# Nanobody design against an Actinomycetes DNA-binding protein

The target was a DNA-binding protein from Actinomycetes, possibly just one domain of it.

Target sequence: MEHKLLTLADVAELLNTSSAQVYALVRSGELPAMKMGGRGQWRIDPERLRQYIDRAHEQTQDWVKQNPMTRDEAVTEVDG

Starting nanobody, numbered sequentially along the chain: QVQLQESGGGLVQAGGSLRLSCAASGSVFSINAMGWYRQAPGKEREFVAAIDLAGRAIYADSVKGRFTISRDNAKNTVYLQMNSLKPEDTAVYYCAVLILLGGRRTYWGQGTQVTVSS

Here is the predicted structure of the unmutated complex.
């Protein structure tokens, strides 16, 4: 049962990164989190973290398969 | 915006080793994936290796067992340890990063030359 919520520091340790990087993910809305007490006590559901990691991996696999040609083609055909 | 700086390229004898580094700076926020591509003269750019934010790596078959990719998420830096180098590894090696925030975007470095003499 996933009853314990993670702090920014907990997530940073799990991802082998800095708390500042985790905060950026939370602030952007990419990693769903809740703020407790209104003083920056962020909490992350471990299941939401797992979902985020799984999606990031899928994006990496797709990125490798599509190769630069797909992205270059999009730039030449779209507004920018 | 995001800027990538590669380093570590050079001339090495076959069988030798090099370690490439690439640091991302600028509006770097959250890097989904980092990787290396290479382009030899007269050839198309080809995939070498990539690593996701959790550290899982993907390699091209031609480099498996010889190259190792790693990343330091706190420094937004990716490394490529290249061992047992062969003349066919000669190419310009490009660092690339995938950032999803603000739209799916790939950023490229300017490249670093790796030359493997026989």
């Amino acid at each position: 049962m996933e009853h314990k919520l993670l702090t920014l520091a907990d997530v940073a340790e799990l991802l082998n990164t800095s708390s500042a990087q985790v905060y950026a993910l939370v602030r952007s809305g990419e990693l769903p989190a809740m703020k407790m007490g209104g003083r920056g006590q962020w909490r992350i559901d471990p299941e939401r973290l797992r979902q985020y990691i799984d999606r990031a991996h899928e994006q990496t696999q797709d990125w490798v398969k599509q190769n630069p040609m797909t992205r270059d083609e999009a730039v030449t055909e779209v507004d920018g | 915006q995001v800027q990538l700086q590669e380093s570590g390229g050079g001339l090495v004898q076959a069988g030798g080793s090099l370690r490439l580094s690439c640091a991302a700076s600028g509006s770097v926020f959250s890097i989904n994936a980092m990787g290396w591509y290479r382009q030899a003269p007269g050839k198309e750019r080809e995939f070498v290796a990539a690593i996701d934010l959790a550290g899982r790596a993907i390699y091209a078959d031609s480099v498996k067992g010889r190259f190792t990719i790693s990343r330091d998420n706190a420094k937004n830096t990716v490394y490529l340890q290249m061992n047992s180098l062969k003349p066919e590894d000669t190419a310009v090696y490009y660092c690339a990063v995938l950032i999803l925030l603000g739209g799916r975007r790939t950023y490229w470095g300017q490249g670093t030359q790796v030359t493997v003499s026989s």

All structures and effects described here came from computation, not from experiment.

## Binder positions around target Trp63

The first mutant changed phenylalanine 29 to serine, alanine 50 to proline and threonine 106 to valine. Its predicted effect on binding was negative, and the starting design remained the baseline. Binder Phe29 had rested against target Ala24, binder Ala50 had grazed target Trp63 and Val64, and binder Thr106 had lain against Trp63 and hydrogen-bonded to it. The mutant could not be placed reliably on the target, so its contacts were unknown. Valine lacks threonine's hydroxyl and proline can distort a β-strand, but no single change could be blamed.

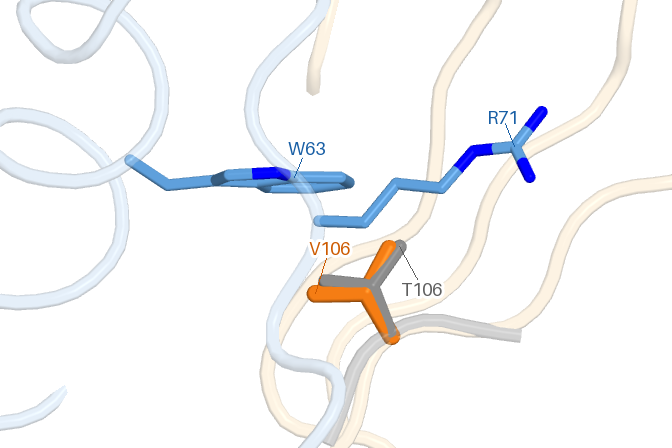
Threonine 106 to valine near target Trp63 and Arg71, with the old side chain gray, the new one orange and target residues blue. In every panel, a dashed line is a polar contact in that particular model; only those that persist from model to model count as bonds in the text.

Carrying glycine 35 to alanine and leucine 98 to proline, the nanobody was predicted to bind worse than the baseline. Binder Gly35 had sat at the edge of target Trp63, while Leu98 in CDR3 had covered target Gln59 and Trp63. Again, no trustworthy pose emerged. Proline may have bent CDR3 and removed a useful hydrophobic surface, or the added methyl at position 35 may have lacked room.

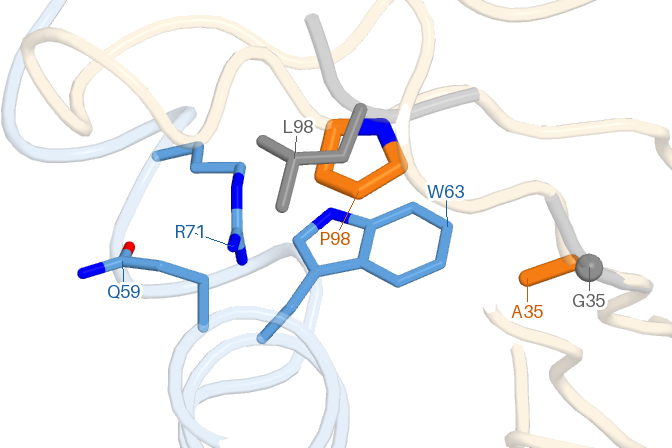
Leucine 98 to proline and glycine 35 to alanine, laid onto the earlier design's pose, with target Gln59, Trp63 and Arg71.

## CDR1 and CDR2 along the target helices

With serine 30 changed to threonine, leucine 53 to isoleucine and leucine 101 to isoleucine, the modelled complex appeared more stable, and this mutant became the baseline. Binder Thr30 kept serine's contact with target Leu25 but exchanged a hydrogen bond to target Tyr52 for one to the backbone of target Gln21. Binder Ile53 only brushed target Leu15, Tyr52 and Ala56, the latter two of which leucine had met more fully. Binder Ile101 stayed against target Ser28 but lost its contacts with target Glu30, and the hydrogen bond from binder Arg104 to target Gln59 also disappeared.

The contacts thus offered little explanation for the gain. All three new residues were β-branched and may have steadied the loops, although none was tested separately.

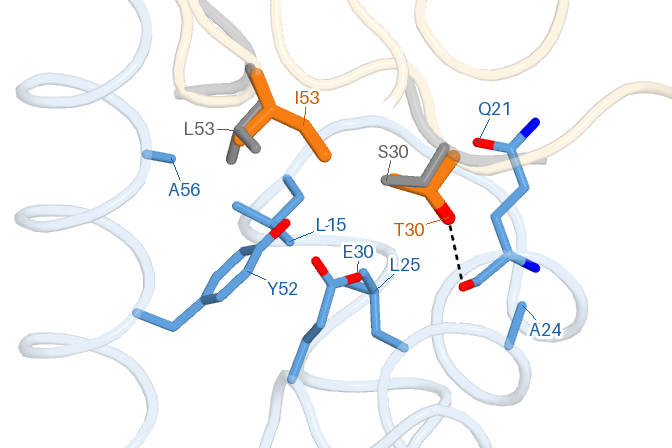
Serine 30 to threonine and leucine 53 to isoleucine, with target residues including Gln21, Leu25, Tyr52 and Ala56.

The predicted effect of changing asparagine 32 to leucine was neutral, so the baseline stood. In that baseline, binder Asn32 only skimmed target Ala56, Gln59 and Thr60, and leucine lay just as loosely beside target Tyr52 and Thr60. Elsewhere, binder Arg45 gained contact with target Pro68, while binder Leu100 left target Gln59. Trading a weakly engaged amide for a weakly engaged hydrocarbon apparently mattered little.

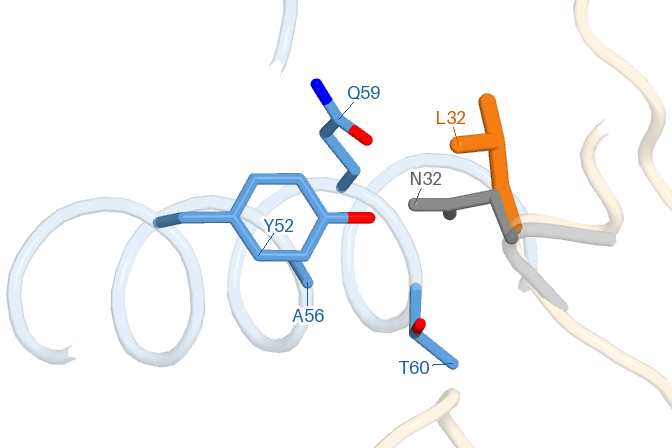
Asparagine 32 to leucine, with target Tyr52, Ala56, Gln59 and Thr60.

A mutant carrying alanine 50 to valine and leucine 98 to tyrosine was expected to bind less well than the baseline. Binder Val50 pressed against target Thr60, Trp63 and Val64, which alanine had only grazed, and binder Tyr98 added target Gln59 to leucine's contact with Trp63. Binder Ile101 reached target Glu30, but binder Ile58 lost target Thr60. The extra bulk may have crowded the helix that carries Trp63, which would explain why more contact brought no benefit.

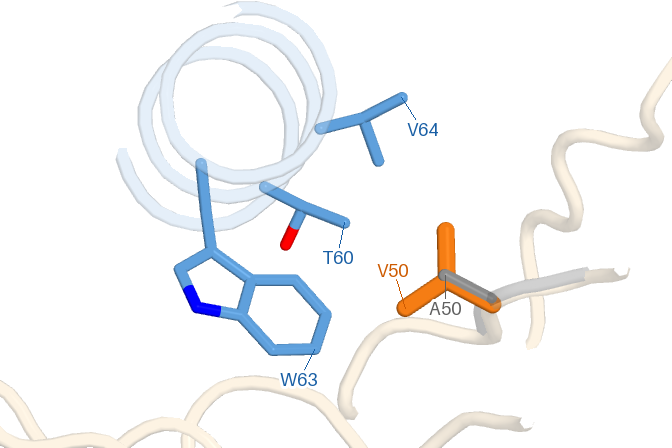
Alanine 50 to valine, with target Thr60, Trp63 and Val64.

With isoleucine 53 changed to arginine and arginine 56 to glutamate, the modelled complex appeared far less stable than the baseline. Binder Ile53 had sat by the largely nonpolar patch of target Leu15, Tyr52 and Ala56. Binder Arg56 had lain against target His57 and donated a hydrogen bond to the backbone of target Ile53. No dependable pose was found for the mutant. Glutamate could not have donated that bond, and arginine brought charge to a greasy patch, so either change could have been costly.

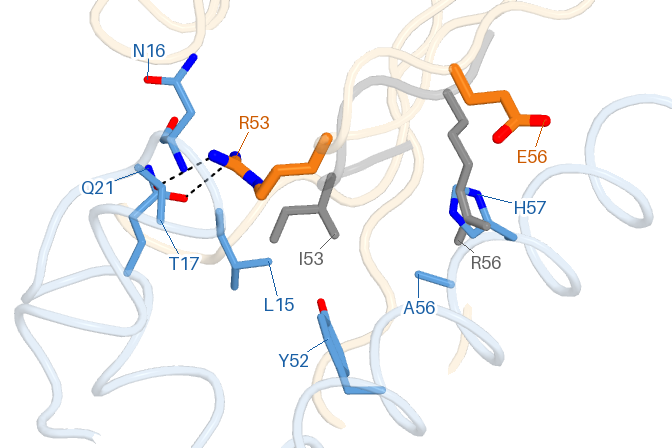
Isoleucine 53 to arginine and arginine 56 to glutamate, with target residues including Leu15, Tyr52, Ala56 and His57.

## CDR3 and neighboring positions near target Glu30 and Gln59

Changing alanine 50 to glycine, isoleucine 53 to valine and arginine 104 to phenylalanine had a negative predicted effect on binding. Binder Gly50 kept only a faint contact with target Val64, while binder Val53 settled against target Tyr52. Binder Phe104 leaned on target Gln59, where arginine had hovered near Gln59, Asp62, Trp63 and Gln66, and binder Leu100 shifted from Gln59 to target Glu30. Glycine may have loosened its strand, or phenylalanine may have suited that mostly polar surface poorly.

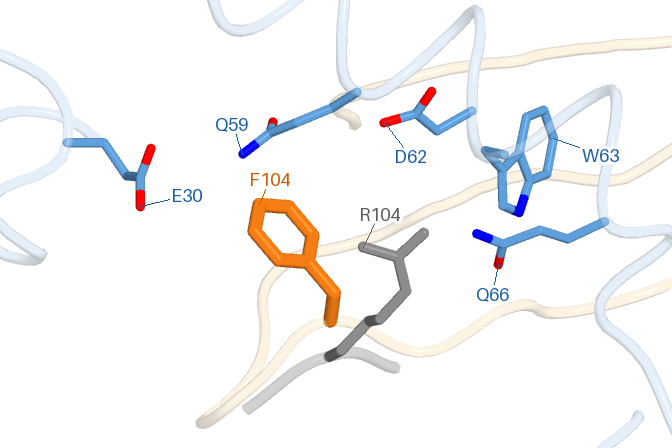
Arginine 104 to phenylalanine, with target Glu30, Gln59, Asp62, Trp63 and Gln66.

Carrying leucine 100 to threonine, the nanobody was predicted to bind like the baseline, and the change was not kept. Binder Leu100 had rested on target Gln59, whereas threonine hydrogen-bonded to target Glu30, and binder Asn32 picked up a hydrogen bond to Gln59. The new polar contacts seemed roughly to offset the lost packing.

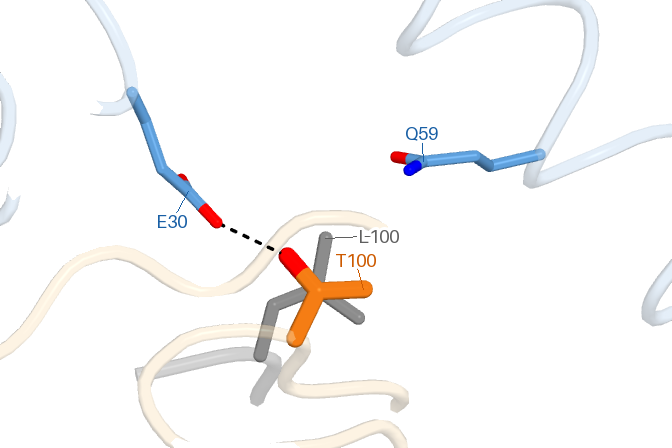
Leucine 100 to threonine, with target Glu30 and Gln59.

With alanine 96 changed to valine and isoleucine 101 to glutamate, the modelled complex appeared about as stable as the baseline, which was retained. Binder position 96 still met target Trp63, and position 101 still met target Ser28. Binder Arg104 moved against Trp63, while binder Leu100 lost target Gln59. Position 101 may have been exposed enough to accept a charge, unless the two changes offset each other.

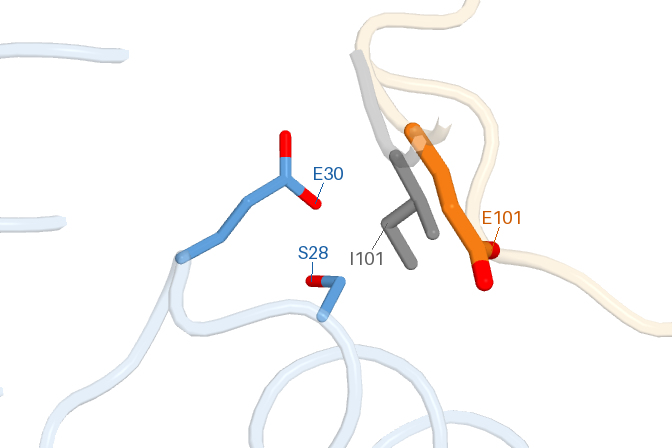
Isoleucine 101 to glutamate, with target Ser28 and Glu30.

The computed effect of changing alanine 54 to leucine and isoleucine 101 to leucine was negative. Binder Ala54 had just reached target Ile53, whereas leucine sat against both Ile53 and target Leu15. Binder Leu101, a return to the starting residue, kept the contact with target Ser28. The added hydrophobic contact looked favorable, so the contacts did not explain the decline.

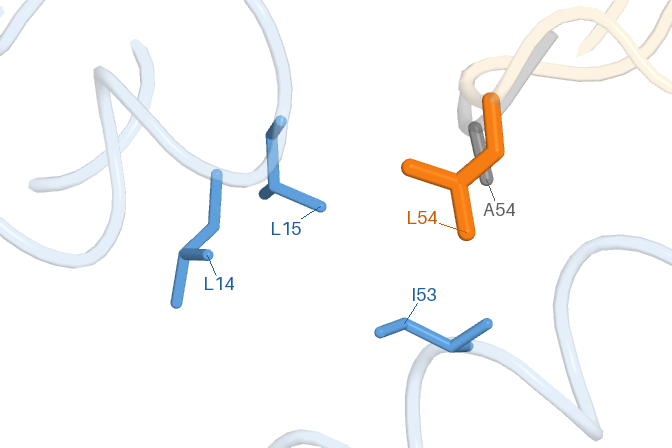
Alanine 54 to leucine, with target Leu14, Leu15 and Ile53.

Carrying both asparagine 32 to leucine and leucine 100 to threonine, the nanobody was predicted to bind better, and it became the new baseline. Binder Leu32 now nestled against target Ala56 and Gln59, which asparagine had only skimmed. Binder Thr100 lay lightly beside target Glu30 and Gln59, and binder Tyr37 gained contact with target Asn67. Each change had been neutral alone on the same baseline, so the gain depended on the pair. Plausibly, the smaller residue at position 100 made room beside Gln59 for Leu32.

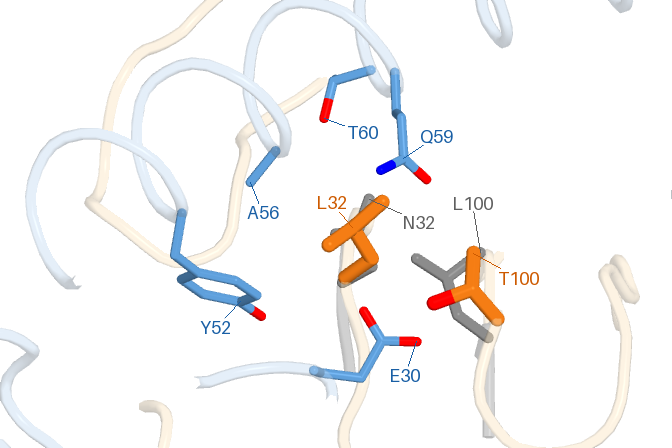
Asparagine 32 to leucine and leucine 100 to threonine, with target Glu30, Tyr52, Ala56, Gln59 and Thr60.

## CDR2 at target His57 and the edges of the interface

With isoleucine 58 changed to leucine, the modelled complex appeared as stable as the baseline, and isoleucine stayed. Both side chains in this CDR2 position lay across target His57, Thr60 and Gln61, although the mutant lost the contact between binder Tyr37 and target Asn67. The site seemed to accept either branching pattern.

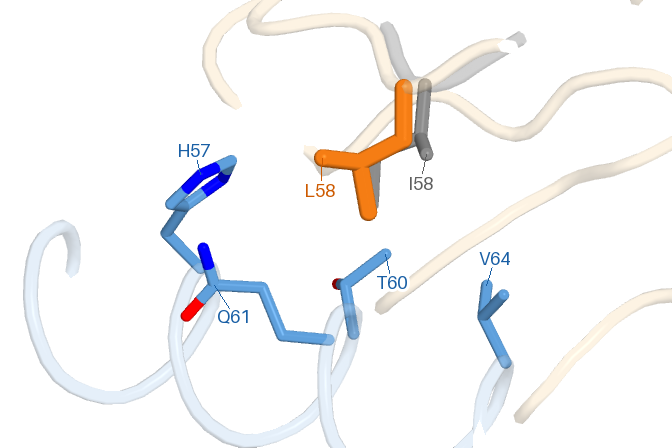
Isoleucine 58 to leucine, with target His57, Thr60, Gln61 and Val64.

Changing phenylalanine 29 to leucine had a positive predicted effect on binding, and the change entered the baseline. Binder Phe29 had by then only a glancing contact with target Gln21, and leucine made no persistent target contact at all. Direct contacts therefore did not account for the gain. The smaller side chain may have let CDR1 settle more comfortably.

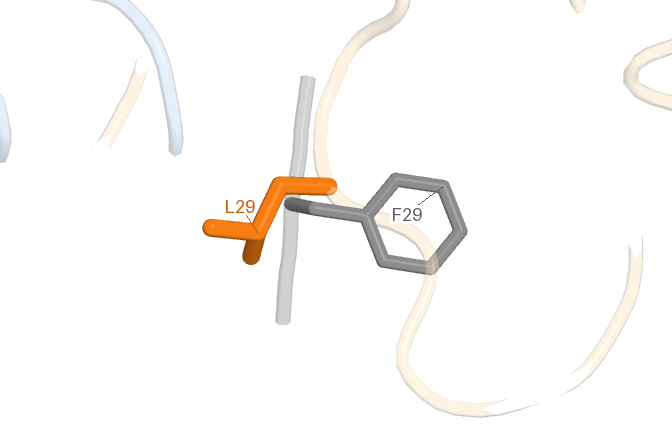
Phenylalanine 29 to leucine, with no target residue close enough to be drawn.

A mutant carrying aspartate 52 to serine and isoleucine 58 to leucine was expected to bind worse than the baseline. Binder Asp52 had hydrogen-bonded to target His57 and fitted against His57 and Thr60, whereas the shorter, uncharged serine merely approached them and target Ala56. Binder Leu58 kept target Thr60 and Gln61 but lost His57, and binder Arg56 lost its bond to the backbone of target Ile53. Since leucine 58 had been neutral on the preceding baseline, removing the aspartate was the likelier cause.

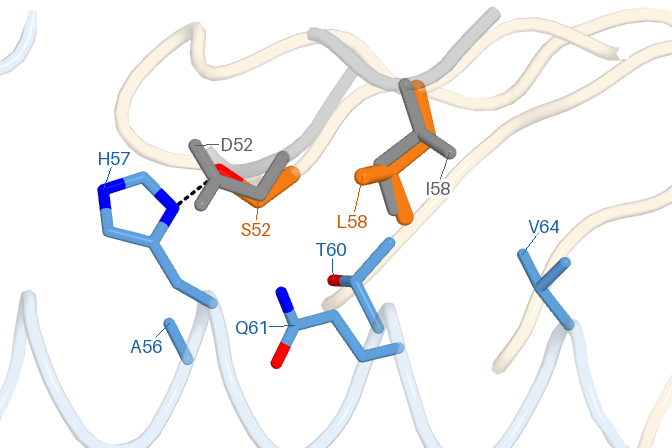
Isoleucine 58 to leucine and aspartate 52 to serine, with target Ala56, His57, Thr60, Gln61 and Val64.

With methionine 34 changed to glutamate, the modelled complex appeared far less stable than the baseline. Either residue at this binder position only grazed target Trp63, but the surrounding contacts shifted. Binder Thr30 lost target Gln21 and Leu25, and binder Asp52 no longer lay against target His57. Instead, binder Leu29 met target Ala20 and Gln21, and the backbone of binder Ile31 bonded to Gln21. This methionine usually points into a nanobody's core, so a buried charge probably disturbed CDR1.

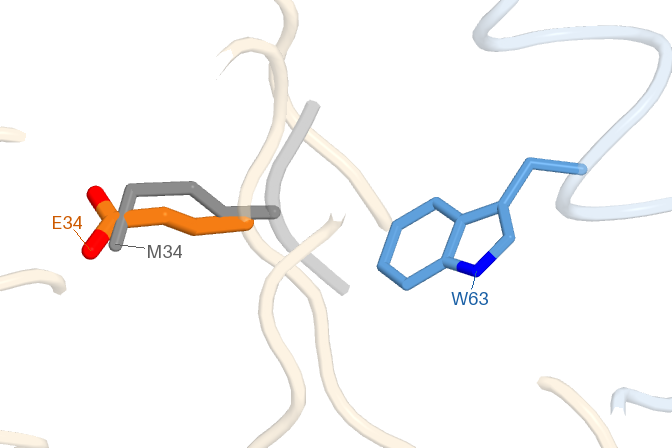
Methionine 34 to glutamate, with target Trp63.

The predicted effect of changing glycine 103 to asparagine and arginine 105 to lysine was negative, and the baseline was kept. Neither CDR3 position held a lasting contact with the target before or after, so the interface gave no explanation. Losing glycine's flexibility may have altered the loop's turn.

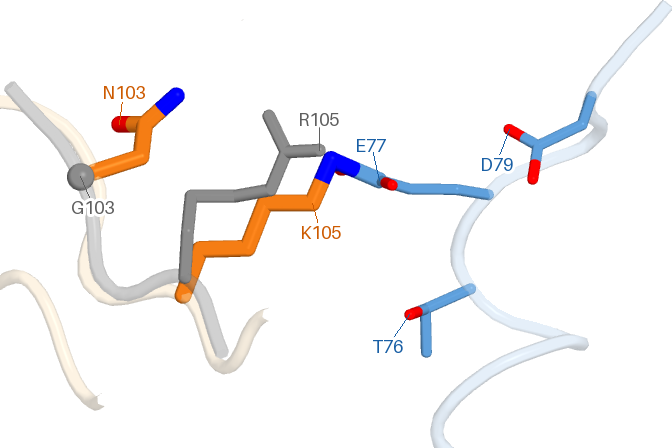
Arginine 105 to lysine and glycine 103 to asparagine, with target Thr76, Glu77 and Asp79.

## The whole interface

The best design carried phenylalanine 29 to leucine, serine 30 to threonine, asparagine 32 to leucine, leucine 53 to isoleucine, leucine 100 to threonine and leucine 101 to isoleucine. It was predicted to bind far better than the starting nanobody, although its modelled interface was only moderately certain.

Final sequence: QVQLQESGGGLVQAGGSLRLSCAASGSVLTILAMGWYRQAPGKEREFVAAIDIAGRAIYADSVKGRFTISRDNAKNTVYLQMNSLKPEDTAVYYCAVLITIGGRRTYWGQGTQVTVSS

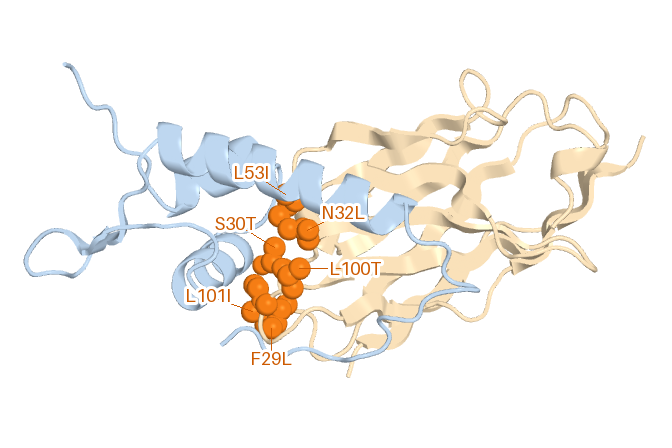
The whole final complex, with the target pale blue, the binder pale orange and the side chains that differ from the start as orange spheres.

The predictions favored a binder that surrounded target Trp63 with modestly sized side chains: Ala33, Ala96, Leu98 and the hydrogen-bonding Thr106. Along the same helix, they favored a carboxylate at binder position 52 for target His57, with isoleucine or leucine at 58 beside it. Binder Arg56 bonded to the backbone of target Ile53 and formed a salt bridge with target Asp54, while binder Ile53 rested on target Tyr52.

Leucine at binder position 32, against target Ala56 and Gln59, was favored when paired with Thr100, which hydrogen-bonded to target Glu30 in the final model. Binder Thr30 and Ile101 covered target Leu25, and leucine was preferred to phenylalanine at binder position 29. The framework contributed Asn73 and Asn76 at target Gln21, Phe47 at target Val64, and Tyr37 and Trp108 at target Pro68, none of which was varied.

The predictions most clearly disfavored glutamate at binder position 34 and the combination of arginine at 53 with glutamate at 56. Every mutant that replaced binder Ala50 or Leu98, whether with proline or a residue of another size, also fared worse, though always alongside other changes. Overall, the models favored conservative changes that preserved the polar contacts around target His57 over added bulk.